Client: What surface does the binder cover on this bacterial acyl-CoA dehydrogenase family protein?

Consultant: A mostly helical patch with adjoining loops. The structures here are computed, and every binding outcome is inferred from them rather than measured.

Client: The target sequence is: MNFDLTDDQQAFADTAKQFAEQELAPHAAKWDREHIFPKEVIQKAGELGFCSLYSPEDEGGMGLSRLDSSIIFEQLAMGCTTTTAMLTIHNMATWMVATWGTRAAKDKWCPSLVTGEK

The starting 93-residue minibinder is: QAEFEWDEFGLSPEEFANMTREELFDFFRRVLEEAPEKKKGGNKESDNFFEKAKKYFLEDVSILYDLLRNGDISPEHFYEFVRPALYHIFYFF

Co-folded model of the target and the binder:
């Protein structure tokens, strides 16, 4: 395992850290206290690629390795662990469709799964 | 994870592949409802959060299950989604 990230991997990890600090952490206590699912924030995460981390690029995913994706999830979890758990489940569903779905299934679902709308 | 095993639910991957859509959703619903026992006291706000978590999870499962029933993914691949998803339910929701 390489302990050093490439420049591109580090830039994306920094983006995840910034998103967690700016969009997750300020709200996490309120979401936990009031039991809110932040659907709009999930969709923002999808726009940044966090709903499709290890999904294939030719289906709109970020194409990261599972190891690199875990680094991204770690940054997101520093902001809000509950939101990150939802993202891990969603990433699995997106990858299954993008990797093993028929062409019709991929065309129907991958665009909205990648953005976090579905 | 060792604490969540398919054997604990009395089902095999083949049995999951032979379930109807309604049977599979009922199974996931029962698993989700058994998880609320971890939040003893069951206040209104805690129950609302758990119901929303179940809804989001069931939406993802519904998509993949429709693909399974249409032959758009294999039973083996659907099984590979269900295992880690149930782990997340058991420990996060």
């Amino acid at each position: 395992m390489n302990f050093d990230l490439t420049d591109d991997q580090q830039a994306f990890a920094d983006t995840a850290k910034q998103f967690a600090e700016q969009e997750l952490a300020p709200h996490a206590a309120k979401w936990d206290r009031e039991h809110i699912f932040p659907k709009e924030v999930i969709q923002k995460a999808g726009e940044l690629g966090f709903c499709s981390l290890y999904s294939p690029e030719d289906e709109g995913g970020m194409g990261l390795s599972r190891l690199d994706s875990s680094i991204i999830f770690e940054q997101l979890a520093m902001g809000c662990t509950t939101t990150t758990a939802m993202l891990t489940i969603h990433n699995m569903a997106t990858w299954m469709v993008a990797t093993w779905g028929t062409r019709a299934a991929k065309d129907k679902w991958c665009p909205s799964l990648v953005t976090g709308e579905k | 994870q060792a604490e969540f095993e398919w054997d604990e639910f009395g089902l095999s991957p083949e049995e999951f592949a032979n379930m109807t859509r309604e049977e599979l959703f009922d199974f996931f619903r029962r698993v989700l409802e058994e998880a609320p026992e971890k939040k003893k006291g069951g206040n209104k706000e805690s129950d609302n959060f758990f119901e929303k978590a179940k809804k989001y999870f069931l939406e993802d499962v519904s998509i993949l299950y429709d693909l399974l029933r249409n032959g758009d993914i294999s039973p083996e691949h659907f099984y590979e989604f269900v295992r880690p998803a149930l782990y997340h339910i058991f420990y996060f929701f």

Do E45W and A85R together leave the target bound more firmly?

Consultant: No, less firmly, by prediction. Binder helix 3 trades an acid for a bulky aromatic, and helix 4 gains a long cation. Neither design settles into a reliable pose, so contacts cannot explain the loss. The start remains our baseline, the best design so far.

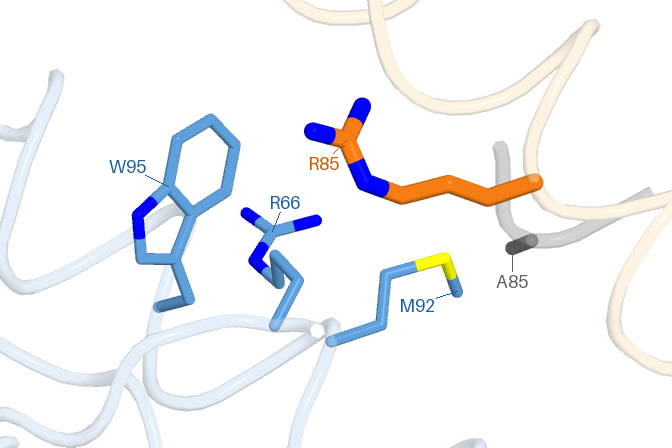
A85R near target Arg66, Met92 and Trp95, with the old binder laid onto the new pose, the old side chain gray, the new one orange and target residues blue. Here and below, any dashes link polar atoms that lie close in one sampled model; some don't hold up in repeat predictions, and the text doesn't count them.

Client: Should I63F go into affinity maturation?

Consultant: It is optional; predicted binding seems unaffected. This adds an aromatic ring to helix 3, but the binder's placement stays uncertain, and so does the baseline's.

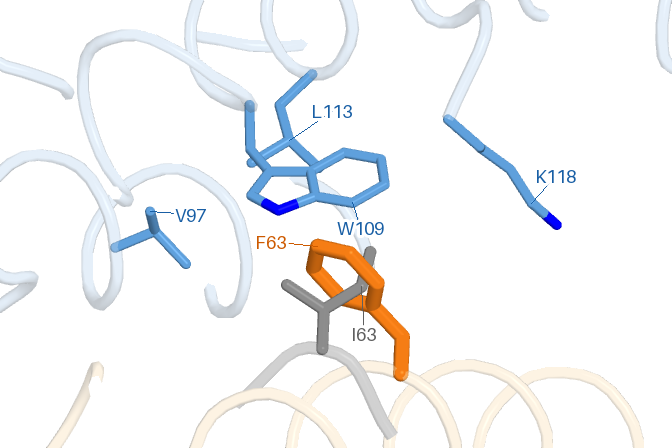
I63F with target Val97, Trp109, Leu113 and Lys118.

Client: Is the L67F candidate a gain or a loss?

Consultant: Seemingly a loss in the model. Phenylalanine is bulkier than this helix 3 leucine, but without a dependable pose I cannot say why that matters.

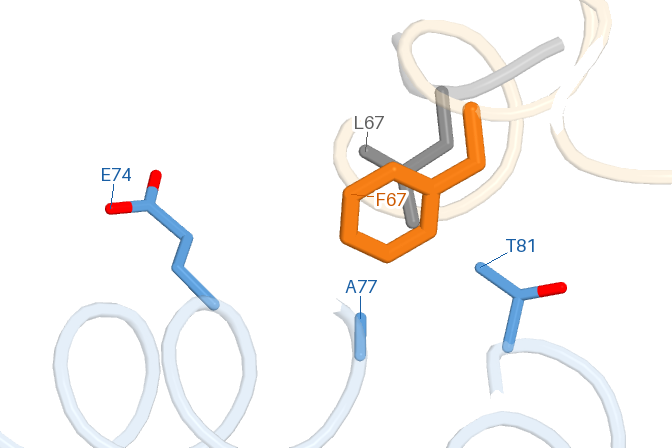
L67F near target Glu74, Ala77 and Thr81, with the old binder laid onto the new pose.

Client: Will D72G let the binder engage more strongly?

Consultant: No, less strongly, as computed. Glycine removes a charge and can loosen this binder loop, though there is no trustworthy interface to confirm a cause.

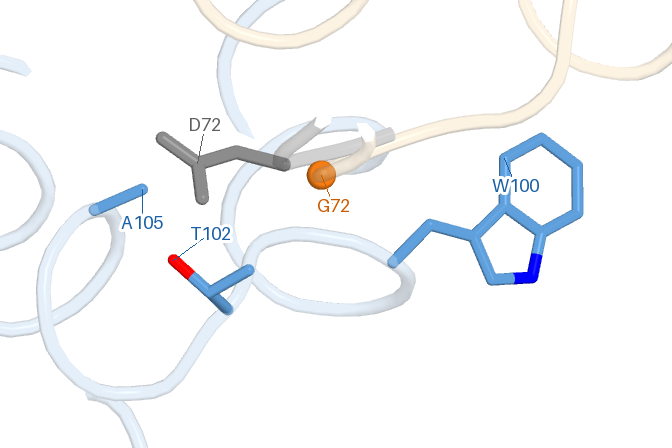
D72G with target Trp100, Thr102 and Ala105.

Client: Is the binder improved by F92L?

Consultant: It appears not; predicted binding worsens. Helix 4 loses an aromatic ring, and the docking is again too uncertain to interpret.

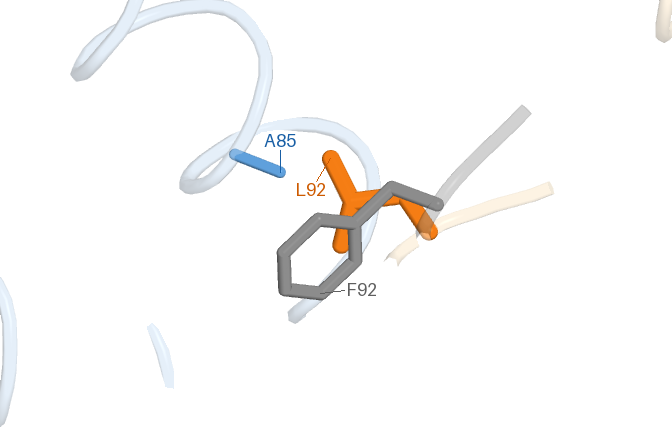
F92L with target Ala85.

Client: Do K52R and P84D give a firmer hold than the baseline?

Consultant: Yes, far firmer in the prediction, and a credible pose emerges. Binder Arg52, on helix 3, forms a salt bridge with target Asp32 and hydrogen bonds to Thr83 and the Ile36 backbone. It also lies against Trp31, His35, Ile36, Thr82 and Met86. Arginine's flat tip offers more hydrogen-bond donors than lysine's, which plausibly suits this pocket.

Binder Asp84 only grazes target Met92, but removing proline may steady helix 4, so I cannot divide the credit. Both enter the baseline.

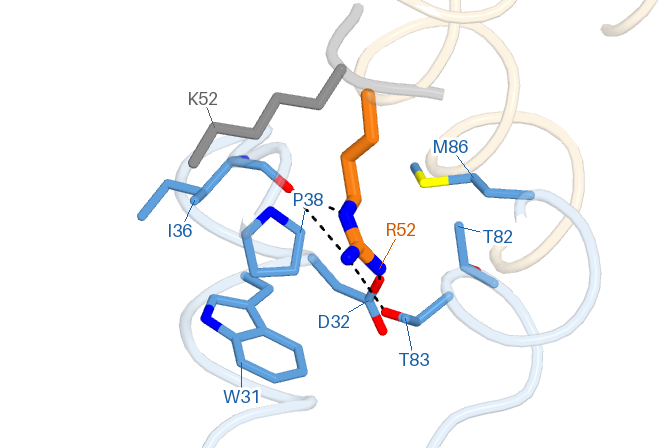
K52R with target Trp31, Asp32, Ile36, Thr82, Thr83 and Met86, the old binder laid onto the new pose.

Client: Does F49Q belong in the maturation round?

Consultant: No; it seems to undermine modelled binding. Binder Phe49, on helix 3, covers target Thr82, Ala85, Met86 and Ile89. Glutamine keeps Thr82 and hydrogen bonds to Asp32, but gives up the rest. Binder Arg52 also loses its packing on target Ile36, and binder His88 on Met92. On this baseline, the new bond probably cannot repay the lost nonpolar contact.

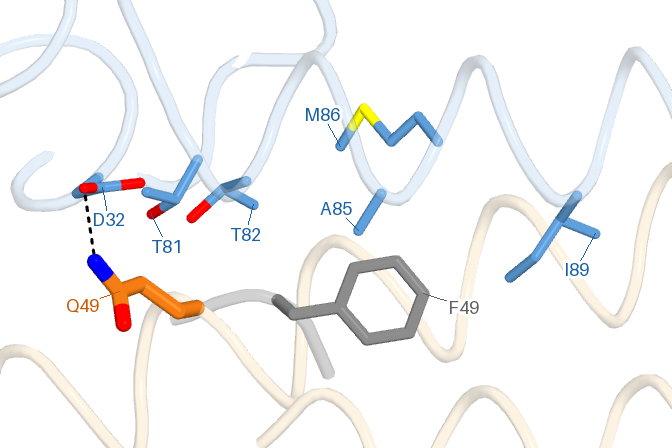
F49Q with target Asp32, Thr82, Ala85, Met86 and Ile89.

Client: Are I63F, I73L and H88F together a gain or a loss?

Consultant: A predicted gain. Binder Phe63 extends beyond isoleucine's contact with target Trp109 to reach Leu113 and Lys118. In the binder loop, Ile73 merely brushes target Trp100 and Gly101, whereas leucine rests on Met96 and Trp100. On helix 4, Phe88 gives up histidine's hydrogen bond to target Thr88 and its Met92 contact, and covers Ala85, Thr88 and Ile89.

Binder Tyr56 gains target Ile89, while binder Arg52, Leu64 and Leu67 shed some packing. Better hydrophobic fit is the likely reason, but no mutation is isolated in this pose. All three carry forward.

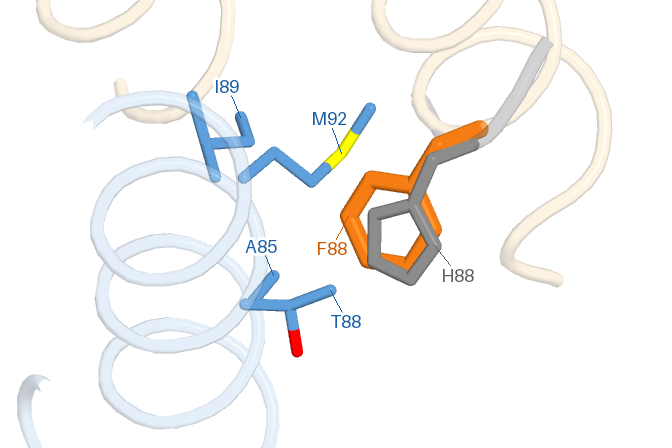
H88F with target Ala85, Thr88, Ile89 and Met92.

Client: On this baseline, will F49Q strengthen engagement?

Consultant: No, binding is expected to be about as strong. Binder Phe49 now covers only target Thr82 and Ala85, so there may be less to lose. Glutamine again bonds to Asp32 and retains Thr82. Binder Arg52 gains packing on target Asp32, and binder Asp60 on Ile89, while binder Asn48 loses a hydrogen bond to the Asp32 backbone. Phenylalanine stays.

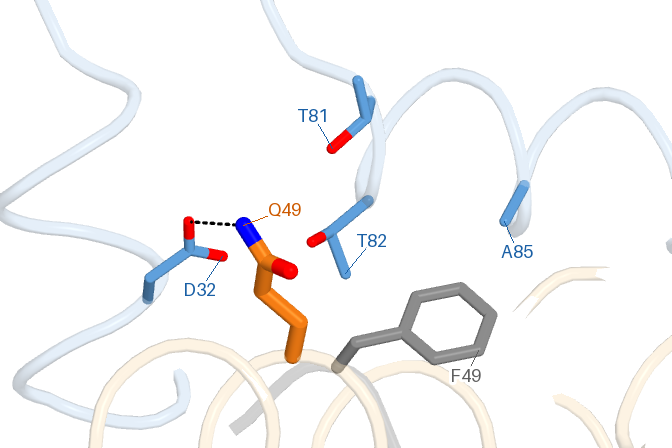
F49Q with target Asp32, Thr81, Thr82 and Ala85.

Client: Does E51R improve the binder?

Consultant: It appears not; predicted binding hardly changes. Binder Glu51, on helix 3, leans on target His35, which arginine only skims, and binder Arg52 loses its bond to target Thr83. Charge seems to matter little here. The baseline stands.

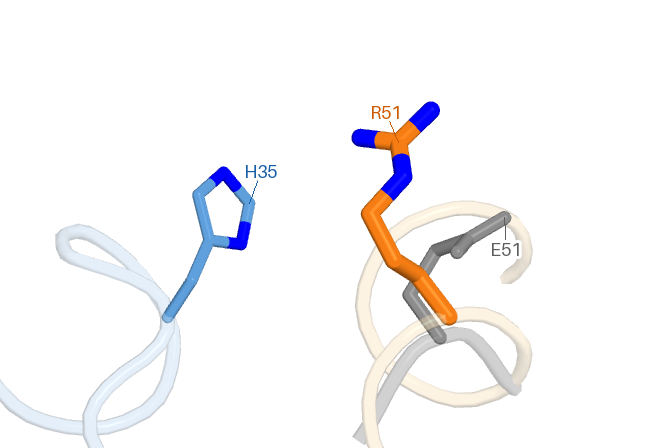
E51R with target His35.

Client: Is the target held more firmly with Y56N and A85I?

Consultant: No, less firmly, the model suggests. Binder Tyr56, on helix 3, nestles among target Phe37, Met86, Ile89 and His90, and hydrogen bonds to that histidine. The shorter asparagine keeps only Phe37. Binder Ile85 packs against target Ile89 and Met92, where alanine just brushes Met92, but binder Ile89 loses touch with target Ile89. I suspect the missing tyrosine ring, though either mutation could contribute. Neither is kept.

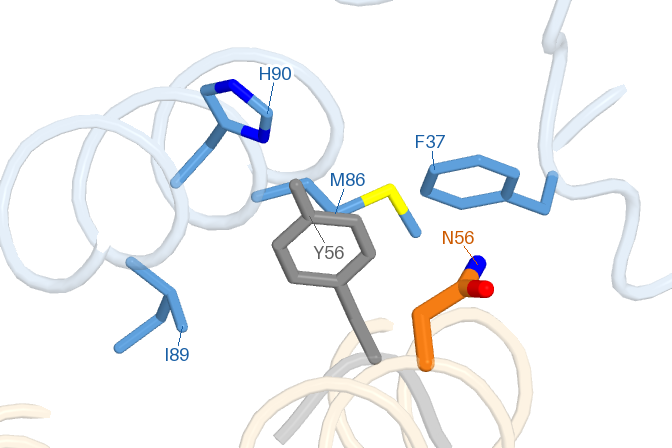
Y56N with target Phe37, Met86, Ile89 and His90.

Client: Should A53V go into maturation?

Consultant: Yes; it seems to boost predicted binding. Binder Ala53, on helix 3, lightly touches target Ile89, and valine adds equally light contact with Thr82 and Ala85. Binder Arg52 gains packing on target Asp32 but loses its Thr83 bond. Valine may fill a small gap, although such faint contacts explain the gain only partly. It joins the baseline.

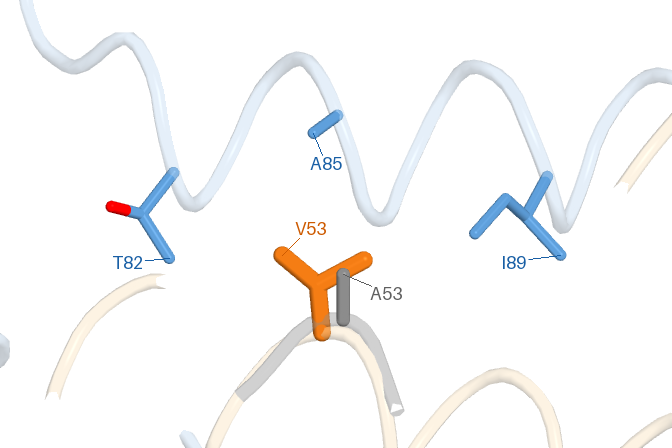
A53V with target Thr82, Ala85 and Ile89.

Client: Gain or loss for N48R, F49Q and E76K?

Consultant: Seemingly neither; a computed wash. Binder Asn48, on helix 3, hydrogen bonds to target His35 and the Asp32 backbone, while arginine only rests on His35. Binder Gln49 again trades target Ala85 for a bond to Asp32, and binder Val53 settles onto Ala85. Position 76, on helix 4, has no lasting target contact either way. The changes may offset one another, and none is kept.

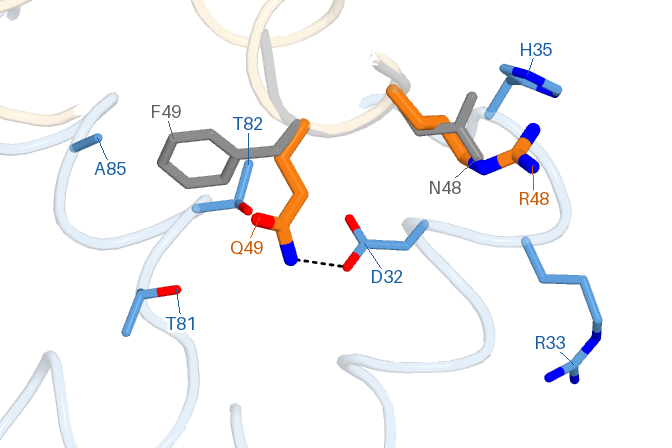
N48R and F49Q with target Asp32, His35, Thr82 and Ala85.

Client: Will L67I make the binder engage more strongly?

Consultant: No, about as strongly, by prediction. Binder Leu67 skims target Val97, Ala105 and Trp109. Isoleucine sits more squarely on Trp109, and binder Leu64 regains target Ala93. These similar side chains seem interchangeable here, so leucine stays.

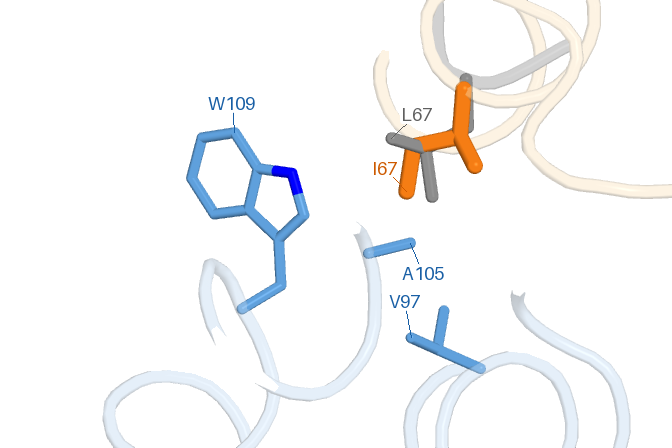
L67I with target Val97, Ala105 and Trp109.

Client: Is the binder improved by A85R alone?

Consultant: It appears not; predicted binding worsens greatly. Binder Ala85 just grazes target Met92, and with arginine the reliable pose disappears. A long, charged side chain probably fits badly beside that nonpolar surface. Alanine stays.

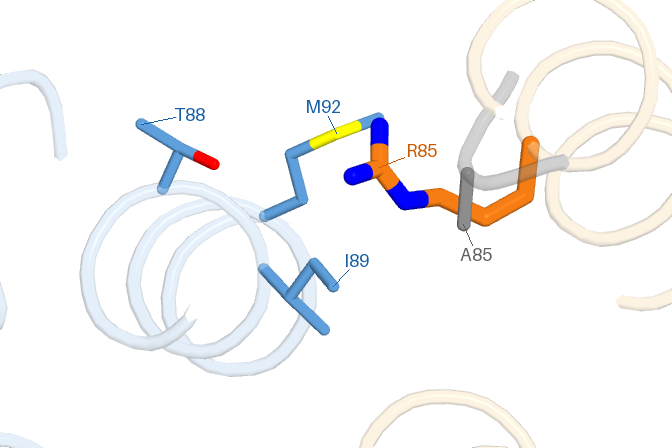
A85R with target Thr88, Ile89 and Met92.

Client: Do E51S, E59V and F63W tighten the hold?

Consultant: No, the expected hold is weaker. On helix 3, Ser51 loses glutamate's contact with target His35, and Val59 loses a light touch on Phe37. Binder Trp63 keeps target Leu113 and Lys118 but exchanges Trp109 for Val97, while binder Phe88 gains Met92. The larger ring may fit less well, or the lost glutamates may matter. The baseline stands.

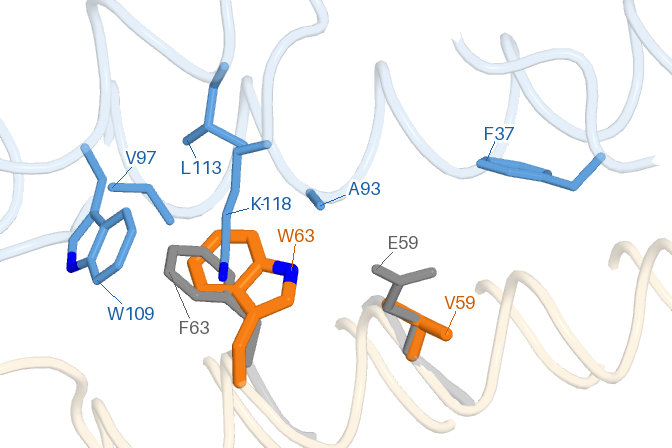
F63W and E59V with target Phe37, Val97, Trp109, Leu113 and Lys118.

Client: Which design comes out best overall?

Consultant: The one carrying K52R, A53V, I63F, I73L, P84D and H88F, predicted to bind far better than the start, with a well-defined interface.

Its sequence is: QAEFEWDEFGLSPEEFANMTREELFDFFRRVLEEAPEKKKGGNKESDNFFERVKKYFLEDVSFLYDLLRNGDLSPEHFYEFVRDALYFIFYFF

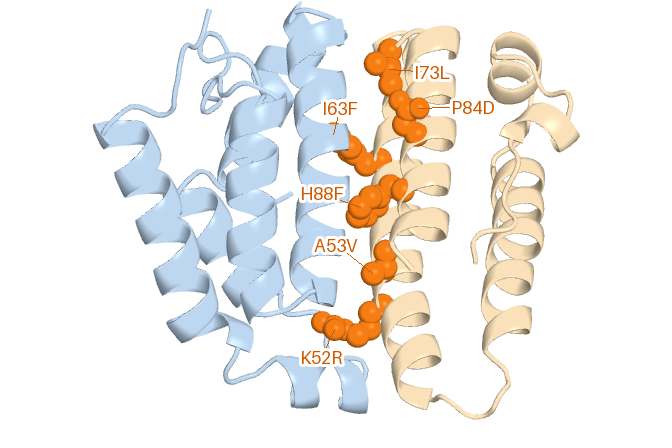
The whole final complex, target pale blue and binder pale orange, with side chains that differ from the start as orange spheres.

Client: What does this target want from a binder?

Consultant: The predictions favor polar anchors beside broad hydrophobic cover. On helix 3, that means arginine at 52 for target Asp32 and the Ile36 backbone, tyrosine at 56 for His90 and its nonpolar neighbors, a compact valine at 53, and phenylalanine at 63 for Trp109 and Leu113.

In the loop, binder Asp72 hydrogen bonds to target Thr102, while binder Leu73 joins His77 of helix 4 over target Met96 and Trp100. Binder Phe81, Phe88, Ile89 and Phe92 supply nonpolar cover along the target helix from Ala85 to Ala93.

Binder position 51 tolerates arginine, 67 tolerates isoleucine, and glutamine at 49 depends on its surroundings. The predictions argue most clearly against arginine at binder position 85, and, less certainly because other mutations accompany them, against shrinking Tyr56 or enlarging Phe63.